# Reshaping an antibody Fv against ArsD

A cysteine, the first of an adjacent pair, stands out in a sulfur-rich loop of ArsD, the trans-acting repressor of the Escherichia coli arsenical resistance operon. Like any loop cysteine, it can offer a partner both a fairly nonpolar side chain and backbone groups for hydrogen bonding.

Target sequence: MKMLTVFDPAMCCSTGVCGSDVDQVLVNFSADVQWLKGRGVQIERYNLAHEPMSFVENEKAKAFLEASGAEGLPLLLLDGETVMAGRYPKRAELARWFGIPLEKVGLASTSCCGGKTSCC

Starting Fv: VH: EVQLVQSGAEVKKPGASVKVSCKASGYTFTSYAMHWVRQAPGQGLEWIGYISPSNGETTYRRKFQGRVTMTADTSTSTVYMELSSLRSEDTAVYYCARDTSKRYYPQAGAYWGQGTLVTVSS VL: DVQVTQSPSSLSASVGDRVTITCRSSQSDKFLRRLISFSWYLHKPGKAPQLLIYEASKRASGVPDRFSGSGSGTDFTLTISSLQPEDFATYYCQQTGIIPLTFGQGTKVEIK

Computed backbone of the complex, before any changes:
């Protein structure tokens, strides 16, 4: 069973939606995490402001902070191995990591144009 | 102007619970975290925790974990703090305070409610 | 938990004096201490605390220029350049970078 570990930057909450500006990337990622959890995927997220010791106690996260600083976050580990740093994955990337068919991920949930295949 | 108006004083017995309200006005309620801070007689300020009203996520100081519950009602722009299993040491003035920071996480209490005295006596 | 040591616990001063209050964080880890910052509050009996400084050095709205904050890492300072009659109060610092957001013990500034 694959496990995703996410080392988040300092945030007020899991979506970062607690200030005047909404970070759509974080909102999308949090929705994708719920989608994966609904499929039984083990996901752990650590917030640097809330769980700083989790960063220092994980050898990969500690080494990452030494090399890149907190500005380099987020850091994502799949089964303890680095798969991404500095940005959040899209749903399609998560689907590939867990072997989920891309057809179920869906492109554009609504048709924007009658009779045309691309719009929006 | 930003205003935080708290519920009135409470007198409770040991073992009871208290729920203090903090009604916010003058700003976008969901854009800022709300802290709770208390001051017992003759003591300094003590941070209890905060709530992020946009999604209801909470963070509590460890000593209050399991005894404190913070909730937010976005329809009334009101935050609540409930403290259970009260002891005489919980006698304090309780303040709500809105964060100043527009960053990802809370930094400071920029605006404060008037305070609510909670007295716990046998 | 990050411990906060505030000093002095009290001081006596006259109008016009320069006053300096210090807070120190116990967080010595070289990565985590960079997250440490401080806010400063003025507190008078019967009133809610008033924010003076946040993010170590930023003055809150309406706070006079005589209040300034500085510091980084483990040591942070509030300076009042010329004490005024309304500045006699208790001052608190608060660590704001890492949960819990711990207050210092307070510094009572009294008229000499």
């Amino acid at each position: 069973m694959k496990m995703l570990t996410v080392f988040d930057p300092a945030m007020c909450c899991s979506t970062g939606v607690c200030g005047s500006d909404v970070d759509q990337v974080l909102v999308n990622f949090s929705a994708d995490v719920q989608w994966l959890k609904g499929r039984g995927v083990q996901i752990e997220r650590y917030n640097l402001a809330h769980e700083p010791m989790s960063f220092v106690e994980n050898e990969k996260a500690k080494a990452f902070l030494e090399a890149s600083g907190a500005e380099g976050l987020p850091l994502l580990l799949l089964d303890g191995e680095t798969v991404m740093a500095g940005r959040y994955p899209k749903r399609a990337e998560l689907a590939r990591w867990f072997g989920i068919p891309l057809e179920k991920v869906g492109l554009a949930s609504t048709s924007c144009c009658g009779g045309k295949t691309s719009c929006c | 102007e930003v205003q935080l108006v708290q519920s009135g004083a409470e007198v409770k017995k040991p073992g009871a619970s208290v729920k203090v309200s903090c009604k916010a006005s003058g700003y976008t309620f969901t854009s800022y975290a709300m802290h709770w801070v208390r001051q017992a007689p003759g003591q300094g300020l003590e941070w209890i925790g905060y709530i992020s009203p946009s999604n209801g996520e909470t963070t509590y100081r460890r000593k209050f974990q399991g005894r404190v519950t913070m909730t937010a009602d976005t329809s009334t722009s009101t935050v609540y703090m409930e403290l259970s299993s009260l002891r005489s040491e919980d006698t304090a003035v309780y303040y709500c305070a809105r964060d100043t920071s527009k960053r990802y996480y809370p930094q400071a209490g920029a605006y404060w409610g008037q305070g609510t005295l909670v007295t716990v006596s046998s | 938990d990050v411990q906060v040591t505030q000093s002095p616990s009290s001081l006596s001063a006259s109008v016009g004096d320069r006053v300096t209050i210090t807070c120190r964080s116990s967080q010595s880890d070289k990565f985590l201490r960079r997250l440490i910052s401080f806010s400063w509050y003025l507190h008078k009996p019967g009133k809610a605390p008033q924010l003076l400084i946040y993010e170590a050095s930023k003055r809150a709205s309406g706070v006079p220029d005589r209040f300034s904050g500085s510091g980084s890492g483990t040591d942070f300072t509030l300076t009042i350049s010329s004490l005024q009659p309304e500045d006699f109060a208790t001052y608190y610092c608060q660590q704001t970078g890492i949960i819990p957001l711990t207050f210092g013990q307070g510094t009572k500034v009294e008229i000499k």

Every structure and binding effect here was computed, and none was measured. Antibody residues are marked VH or VL and numbered sequentially along each chain.

## Step 1: VL Phe31→Arg + Ile98→Met + Ile99→Trp

These swaps changed one residue in CDR-L1 and two in CDR-L3. The starting Fv had no reliable placement on ArsD, so the old contacts were unknown. When the swaps were made, predicted binding went down. The variant could not be placed either, leaving the loss unexplained, and the starting Fv remained the current lead.

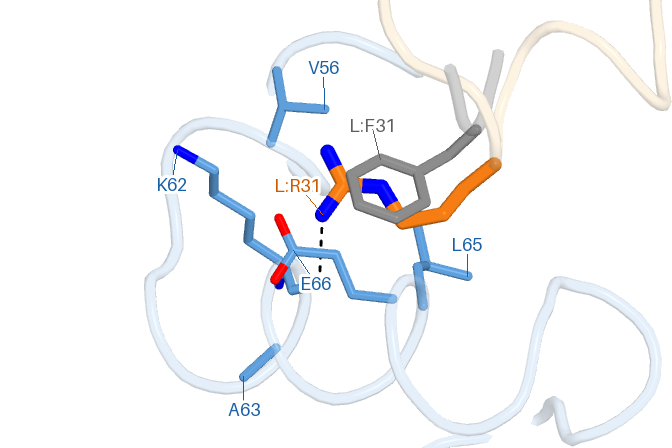
VL Phe31→Arg is shown with target Val56, Lys62, Leu65 and Glu66, the old side chain in gray, the new in orange and the target residues in blue. In every panel, a dashed line is a polar contact in that particular model; the discussion ignores those that don't recur across predictions.

## Step 2: VH Ser31→Glu

A CDR-H1 serine with unknown contacts became a longer, acidic residue. When introduced into the Fv, the swap had essentially no effect on predicted binding. No dependable pose emerged, and the serine stayed.

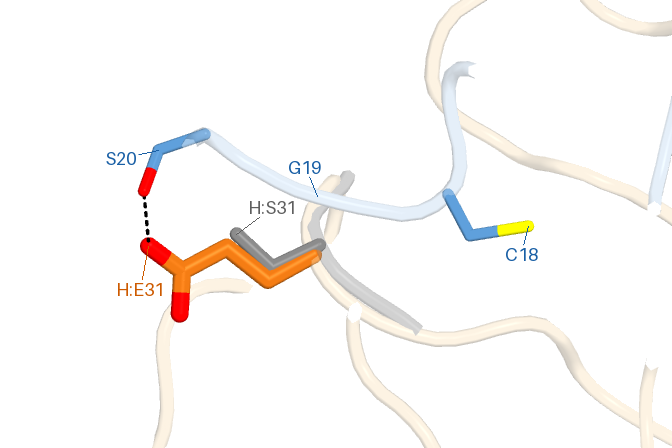
VH Ser31→Glu is shown with target Cys18, Gly19 and Ser20.

## Step 3: VH Asn55→Ile + Tyr105→Met + VL Ile99→Leu

Nonpolar side chains replaced residues in CDR-H2, CDR-H3 and CDR-L3, none with known partners. In this mutant, modelled binding was diminished. Its placement was too uncertain to suggest a cause, and the swaps were dropped.

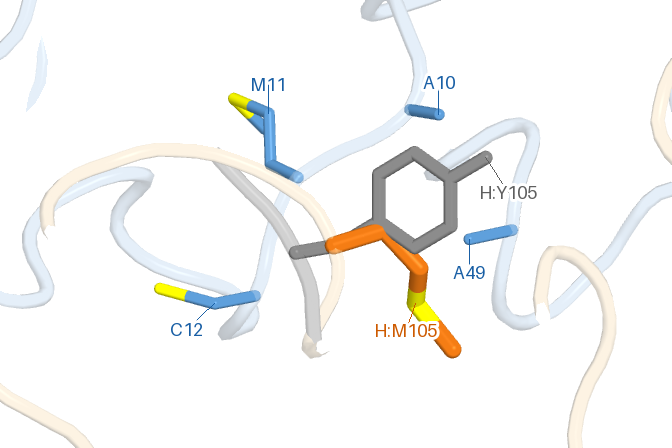
VH Tyr105→Met is shown with target Met11, Cys12 and Ala49.

## Step 4: VH Tyr104→Met + VL Phe31→Tyr + Ile98→Tyr

CDR-H3 gave up a tyrosine while CDR-L1 and CDR-L3 each received one, again at positions without assigned contacts. For this combination, predicted binding was lower. There was no trustworthy interface to interpret, and the current lead stood.

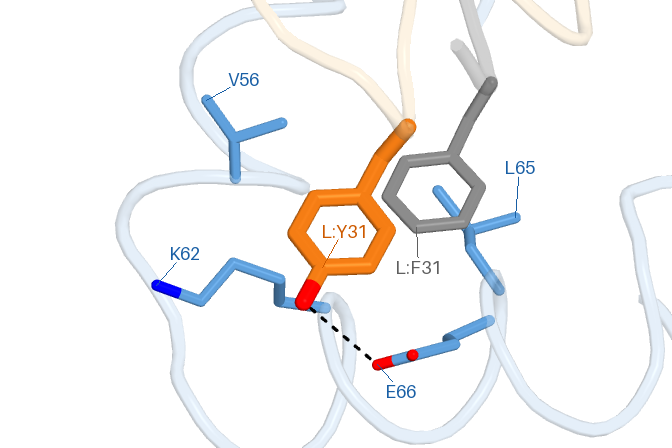
VL Phe31→Tyr is shown with target Val56, Lys62, Leu65 and Glu66.

## Step 5: VH Pro106→Tyr + VL Phe31→Leu + Ile98→Phe

Aromatic rings entered CDR-H3 and CDR-L3, and one left CDR-L1. What the old residues touched was unknown. When these swaps were made, predicted binding went up sharply, and the variant became the current lead.

A credible pose now appeared. VH Tyr106 lay against target Met11, Cys12 and Ala49, hydrogen bonding to the backbone of the first two. VL Leu31 rested on target Lys62, Leu65 and Glu66 along a helix, and VL Phe98 covered target Leu48, Ala49 and Pro52. Burying nonpolar surface across these patches probably settled the Fv, although no single swap could be credited.

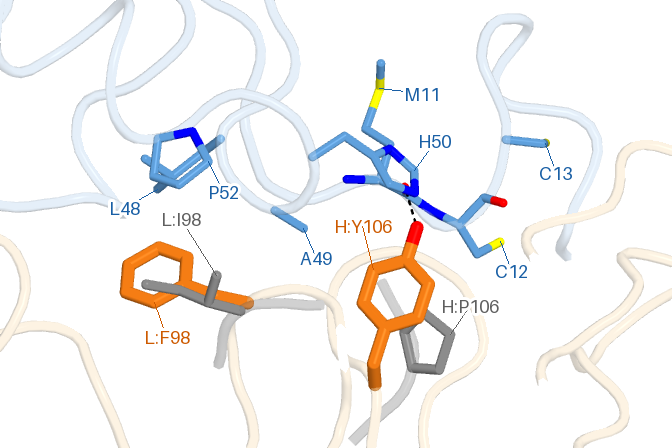
VH Pro106→Tyr and VL Ile98→Phe are shown with target Met11, Cys12, Leu48, Ala49 and Pro52, the old Fv laid onto the new pose.

## Step 6: VL Asp29→Tyr

In CDR-L1, VL Asp29 touched target Val56. When introduced there, tyrosine had no appreciable effect on computed binding and was not kept. The ring reached target Met53 as well as Val56, but hydrogen bonds from VH Ser52 and Thr59 disappeared, perhaps offsetting the added packing.

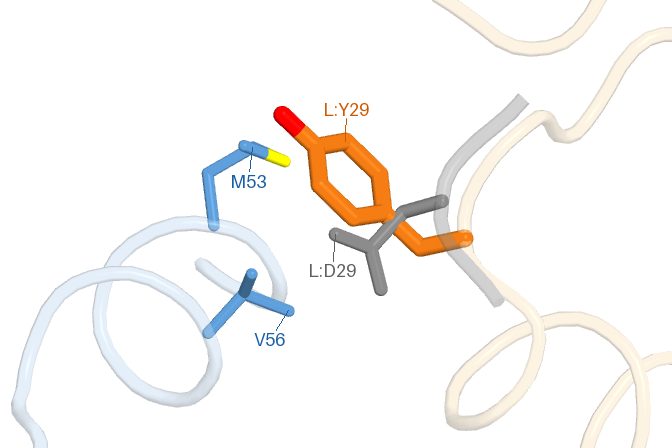
VL Asp29→Tyr is shown with target Met53 and Val56.

## Step 7: VH Ser31→Gln + Ser54→Leu + Glu57→Ile

The old residues all hydrogen bonded to the target's cysteine-rich loop, at Ser20, Val17 and Ser14 respectively. In the mutant, predicted binding was preserved, and the current lead stood.

VH Gln31 bonded to target Ser20 backbone to backbone, VH Leu54 still touched target Val17, and VH Ile57 kept target Cys13 but lost Ser14. New bonds from VH Ser52 and Asn55 to the loop's backbone may have compensated for those lost.

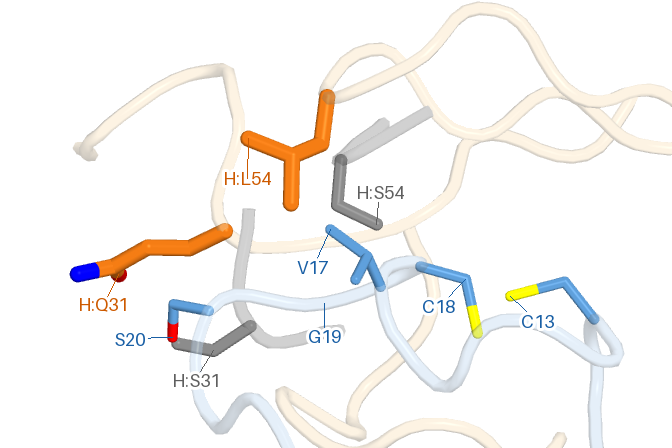
VH Ser31→Gln and Ser54→Leu are shown with target Cys13, Val17 and Ser20.

## Step 8: VL Asp29→Tyr + Leu31→Arg + Leu32→Phe

These CDR-L1 residues faced the target's helices: VL Asp29 met target Val56, VL Leu31 met target Lys62, Leu65 and Glu66, and VL Leu32 met target Pro52 and Val56. For this combination, predicted binding was far lower, and the variant was discarded.

The Fv no longer had a reliable pose. Since VL Tyr29 alone had been tolerated, replacing one or both leucines was the likelier cause, perhaps because larger side chains fitted poorly against the helices.

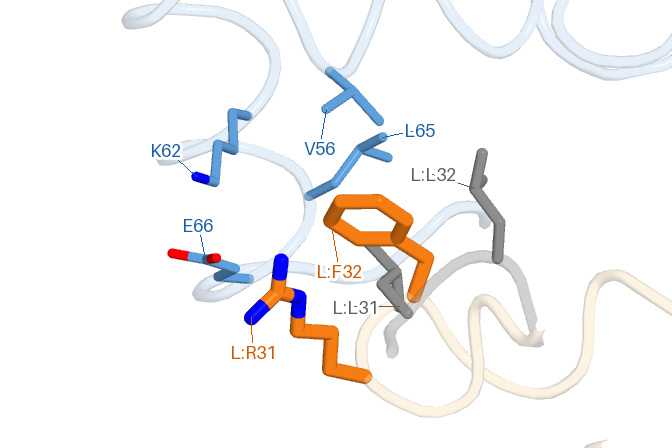
VL Leu31→Arg and Leu32→Phe are shown with target Val56, Lys62, Leu65 and Glu66, the old Fv laid onto the new pose.

## Step 9: VH Tyr50→Leu + Ser54→Leu + Glu57→Tyr

In CDR-H2, VH Tyr50 hydrogen bonded to target Cys12 and His50, VH Ser54 to target Val17, and VH Glu57 to target Ser14. When all three were swapped, predicted binding stayed about level, and none was carried forward.

VH Leu50 made no lasting contact, while VH Leu54 remained against target Val17. VH Tyr57 covered target Cys12 and Cys13 and bonded to the Cys12 backbone, so one tyrosine may have taken over part of the other's role.

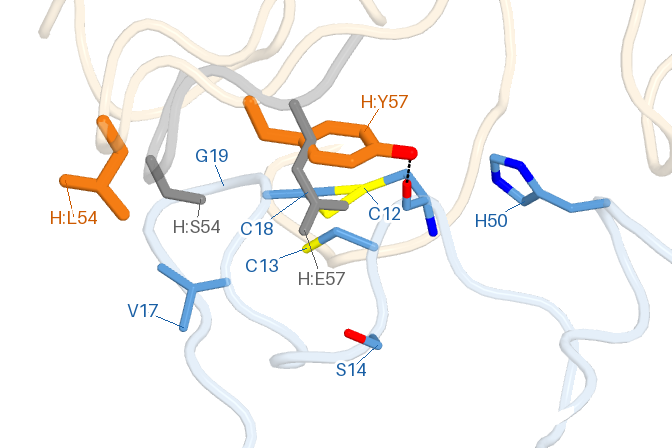
VH Glu57→Tyr and Ser54→Leu are shown with target Cys12, Cys13, Ser14 and Val17.

## Step 10: VH Tyr32→Phe + Ser54→Tyr + VL Leu31→Trp

VH Tyr32 in CDR-H1 shared a backbone hydrogen bond with target Cys18, VH Ser54 bonded to target Val17, and VL Leu31 lay on target Lys62, Leu65 and Glu66. When introduced together, the swaps severely impaired modelled binding and were dropped.

The pose became uncertain again. Tryptophan may have been too bulky for the leucine's place on the helix, consistent with step 8, though the VH swaps could also have contributed.

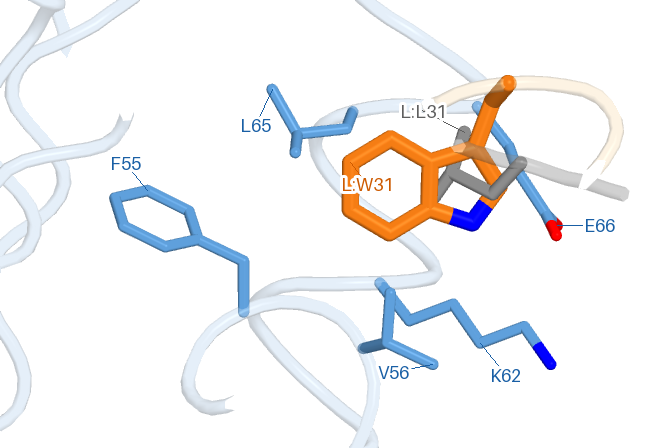
VL Leu31→Trp is shown with target Phe55, Lys62, Leu65 and Glu66.

## Step 11: VH Ser101→Pro

This CDR-H3 serine had no persistent contact with ArsD. In the proline mutant, predicted binding was enhanced, making it the current lead.

VH Pro101 and Tyr32 both settled against target Gly19, and VH Thr59 against target His50, while VH Tyr104 left target Met11. Glycine lacks a side chain and lets a ring approach closely. Proline also restricts its own backbone, so the gain plausibly came from closer packing, a stiffer CDR-H3, or both.

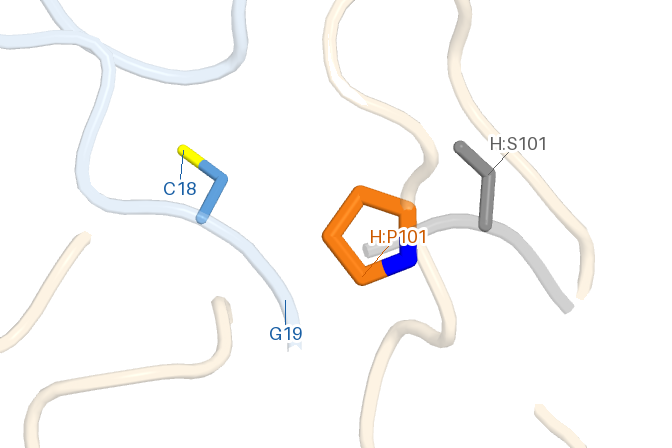
VH Ser101→Pro is shown with target Cys18 and Gly19.

## Step 12: VH Thr100→Arg + Lys102→Gly + Gln107→Asn

None of these CDR-H3 residues consistently touched the target. For the triple swap, computed binding was steady, and the current lead was retained. The VH Gly102 backbone bonded to target Ser20, and VH Arg103 gained contacts with target Met11, Asp21 and Asp23. The contacts did not explain why these additions brought no benefit.

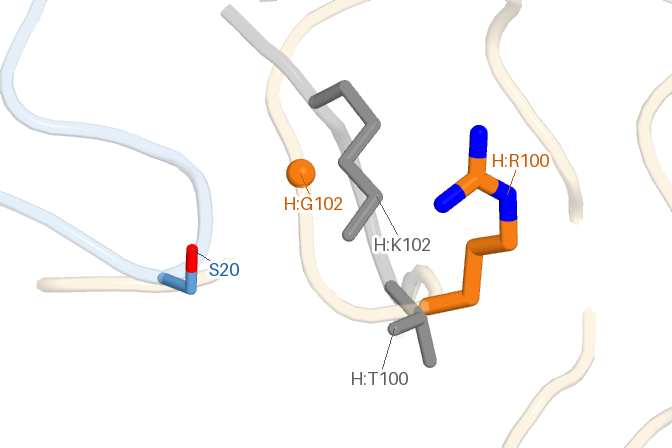
VH Lys102→Gly and Thr100→Arg are shown with target Ser20.

## Step 13: VH Ser52→Val + Gln107→Asn + VL Gly97→Thr

VH Ser52 in CDR-H2 bonded to the backbone of target Cys12 and touched Cys13. VH Gln107 had no regular partner, and VL Gly97 in CDR-L3 grazed target Ala49. When these swaps were made, predicted binding went up slightly, and all three entered the current lead.

VH Val52 gave up the hydrogen bond but lay against both cysteines, while the other new residues added no contacts. Elsewhere, VH Arg103 lost its salt bridge to target Asp23, and VH Tyr106 left target Met11. Valine's nonpolar match to the cysteine pair may explain the small gain, but it was never tested alone.

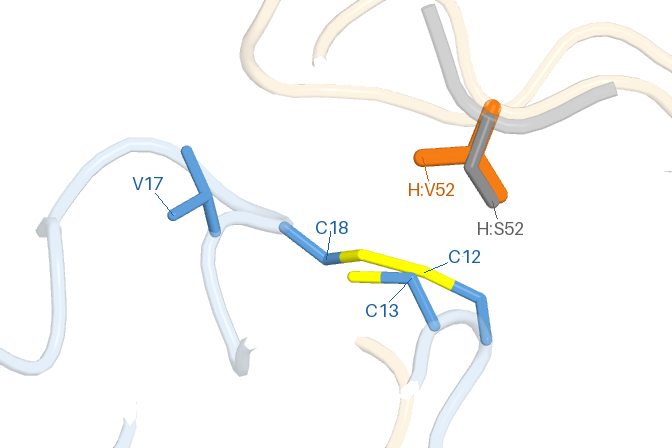
VH Ser52→Val is shown with target Cys12, Cys13, Val17 and Cys18.

## Step 14: VH Ser54→Gly

VH Ser54 touched target Val17 and bonded to its backbone. When introduced here, glycine had little effect on predicted binding and was not adopted. It merely brushed target Cys119 and Cys120, while VH Tyr104 gained a bond to the backbone of target Glu71. The serine's hydrogen bond seemed dispensable, possibly because water could replace it.

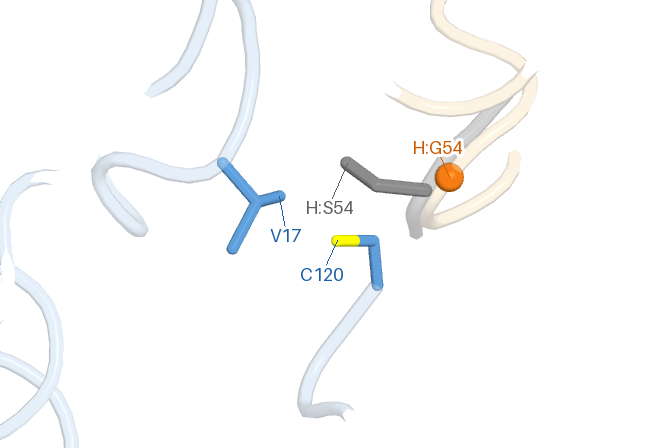
VH Ser54→Gly is shown with target Val17 and Cys120.

## Step 15: VH Tyr32→Thr + Lys102→Val + Tyr104→Ile

VH Tyr32 rested on target Ser20, VH Lys102 skimmed target Asp21, and VH Tyr104 lay on target Ala70 and Glu71. For these swaps, predicted binding was lower, and the current lead stood.

VH Ile104 kept its predecessor's partners, but VH Thr32 only grazed the target loop and VH Val102 found no stable contact. VH Ser54 and Glu57 also lost their holds on target Val17 and Cys13. A looser grip on the loop was the likely cause, though no one swap could be blamed.

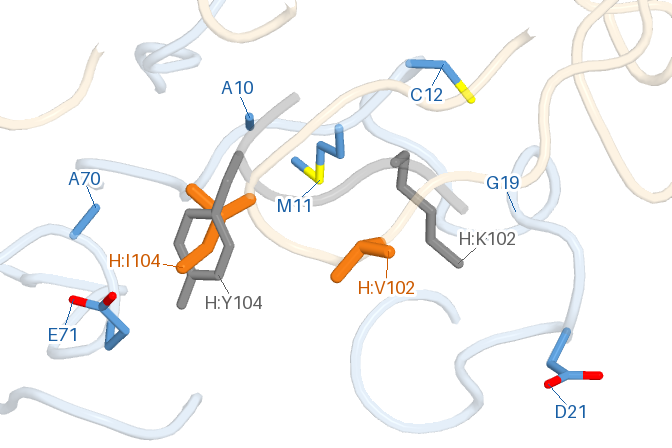
VH Tyr104→Ile and Lys102→Val are shown with target Met11, Asp21, Ala70 and Glu71.

## Step 16: VL Leu32→Arg

VL Leu32 sat against target Pro52 and Val56. For this single swap, predicted binding was far lower, and leucine was retained.

Arginine kept target Pro52 but lost Val56. VL Leu31 also parted from target Glu66, and VL Phe98 from target Ala49. A long, charged side chain probably suited this nonpolar patch poorly and disturbed its neighbors. Together with step 8, this suggested a preference for a compact aliphatic residue.

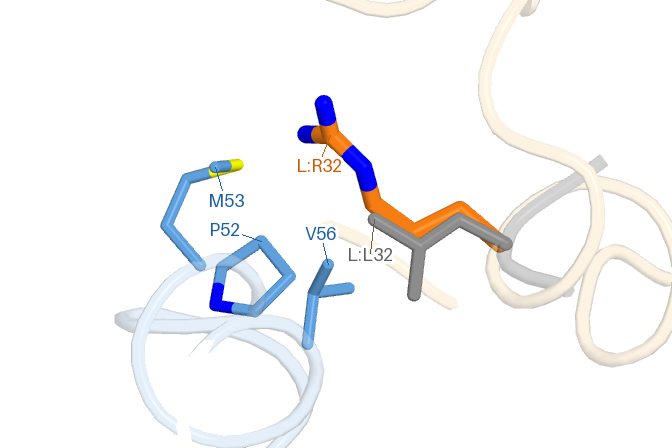
VL Leu32→Arg is shown with target Pro52, Met53 and Val56.

## Step 17: VH Ser54→Gly + Lys102→Gly + Tyr106→Phe

VH Ser54 bonded to target Val17, VH Lys102 lightly touched target Asp21, and VH Tyr106 lay against target Cys12 and Ala49. When the swaps were made, predicted binding stayed put, and the current lead was unchanged. Neither glycine held a contact, but VH Phe106 kept both partners, suggesting that the ring mattered more than its hydroxyl.

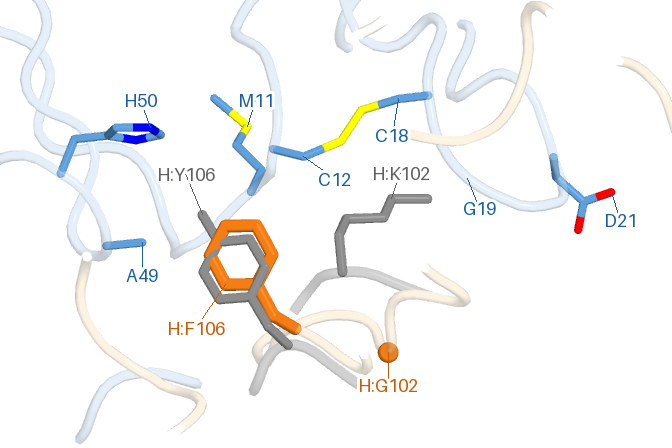
VH Tyr106→Phe and Lys102→Gly are shown with target Cys12, Asp21 and Ala49.

## The resulting design

The best design came from step 13 and carried VH Ser52→Val + Ser101→Pro + Pro106→Tyr + Gln107→Asn with VL Phe31→Leu + Gly97→Thr + Ile98→Phe. It was predicted to bind far better than the starting Fv, with moderate confidence in the modelled interface.

Final Fv: VH: EVQLVQSGAEVKKPGASVKVSCKASGYTFTSYAMHWVRQAPGQGLEWIGYIVPSNGETTYRRKFQGRVTMTADTSTSTVYMELSSLRSEDTAVYYCARDTPKRYYYNAGAYWGQGTLVTVSS VL: DVQVTQSPSSLSASVGDRVTITCRSSQSDKLLRRLISFSWYLHKPGKAPQLLIYEASKRASGVPDRFSGSGSGTDFTLTISSLQPEDFATYYCQQTTFIPLTFGQGTKVEIK

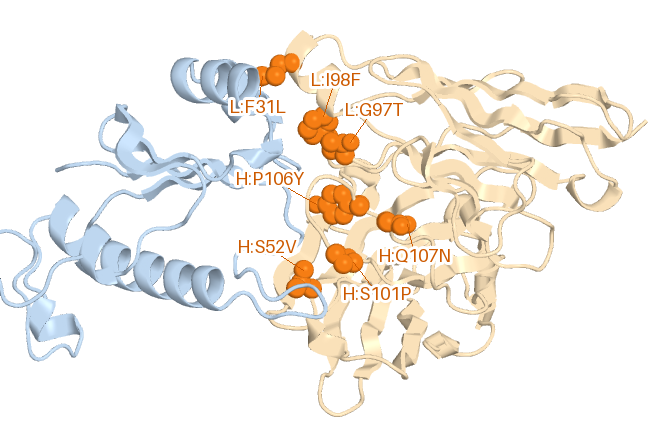
The whole final complex is shown with ArsD in pale blue, the Fv in pale orange and the side chains that differ from the start as orange spheres.

## What ArsD wanted from a binder

On the target's helices, the predictions favored medium-sized aliphatic side chains: VL Leu31 against target Lys62, Leu65 and Glu66, and VL Leu32 against target Pro52 and Val56. Around target Ala49, they favored a combination with aromatic rings at VL 98 and VH 106, the latter either tyrosine or phenylalanine.

Along the cysteine-rich loop, they favored proline at VH 101, although its direct contact did not persist in the final model, and more tentatively valine at VH 52 and tyrosine at VH 32. VH Tyr50, Ser54 and Glu57 supplied hydrogen bonds, but several replacements there left predicted binding level.

The clearest thing to avoid was arginine at VL 32. Bulky or charged residues at VL 31, and shrinking VH Tyr32 and Tyr104 together, also accompanied weaker predicted binding, though only alongside other swaps.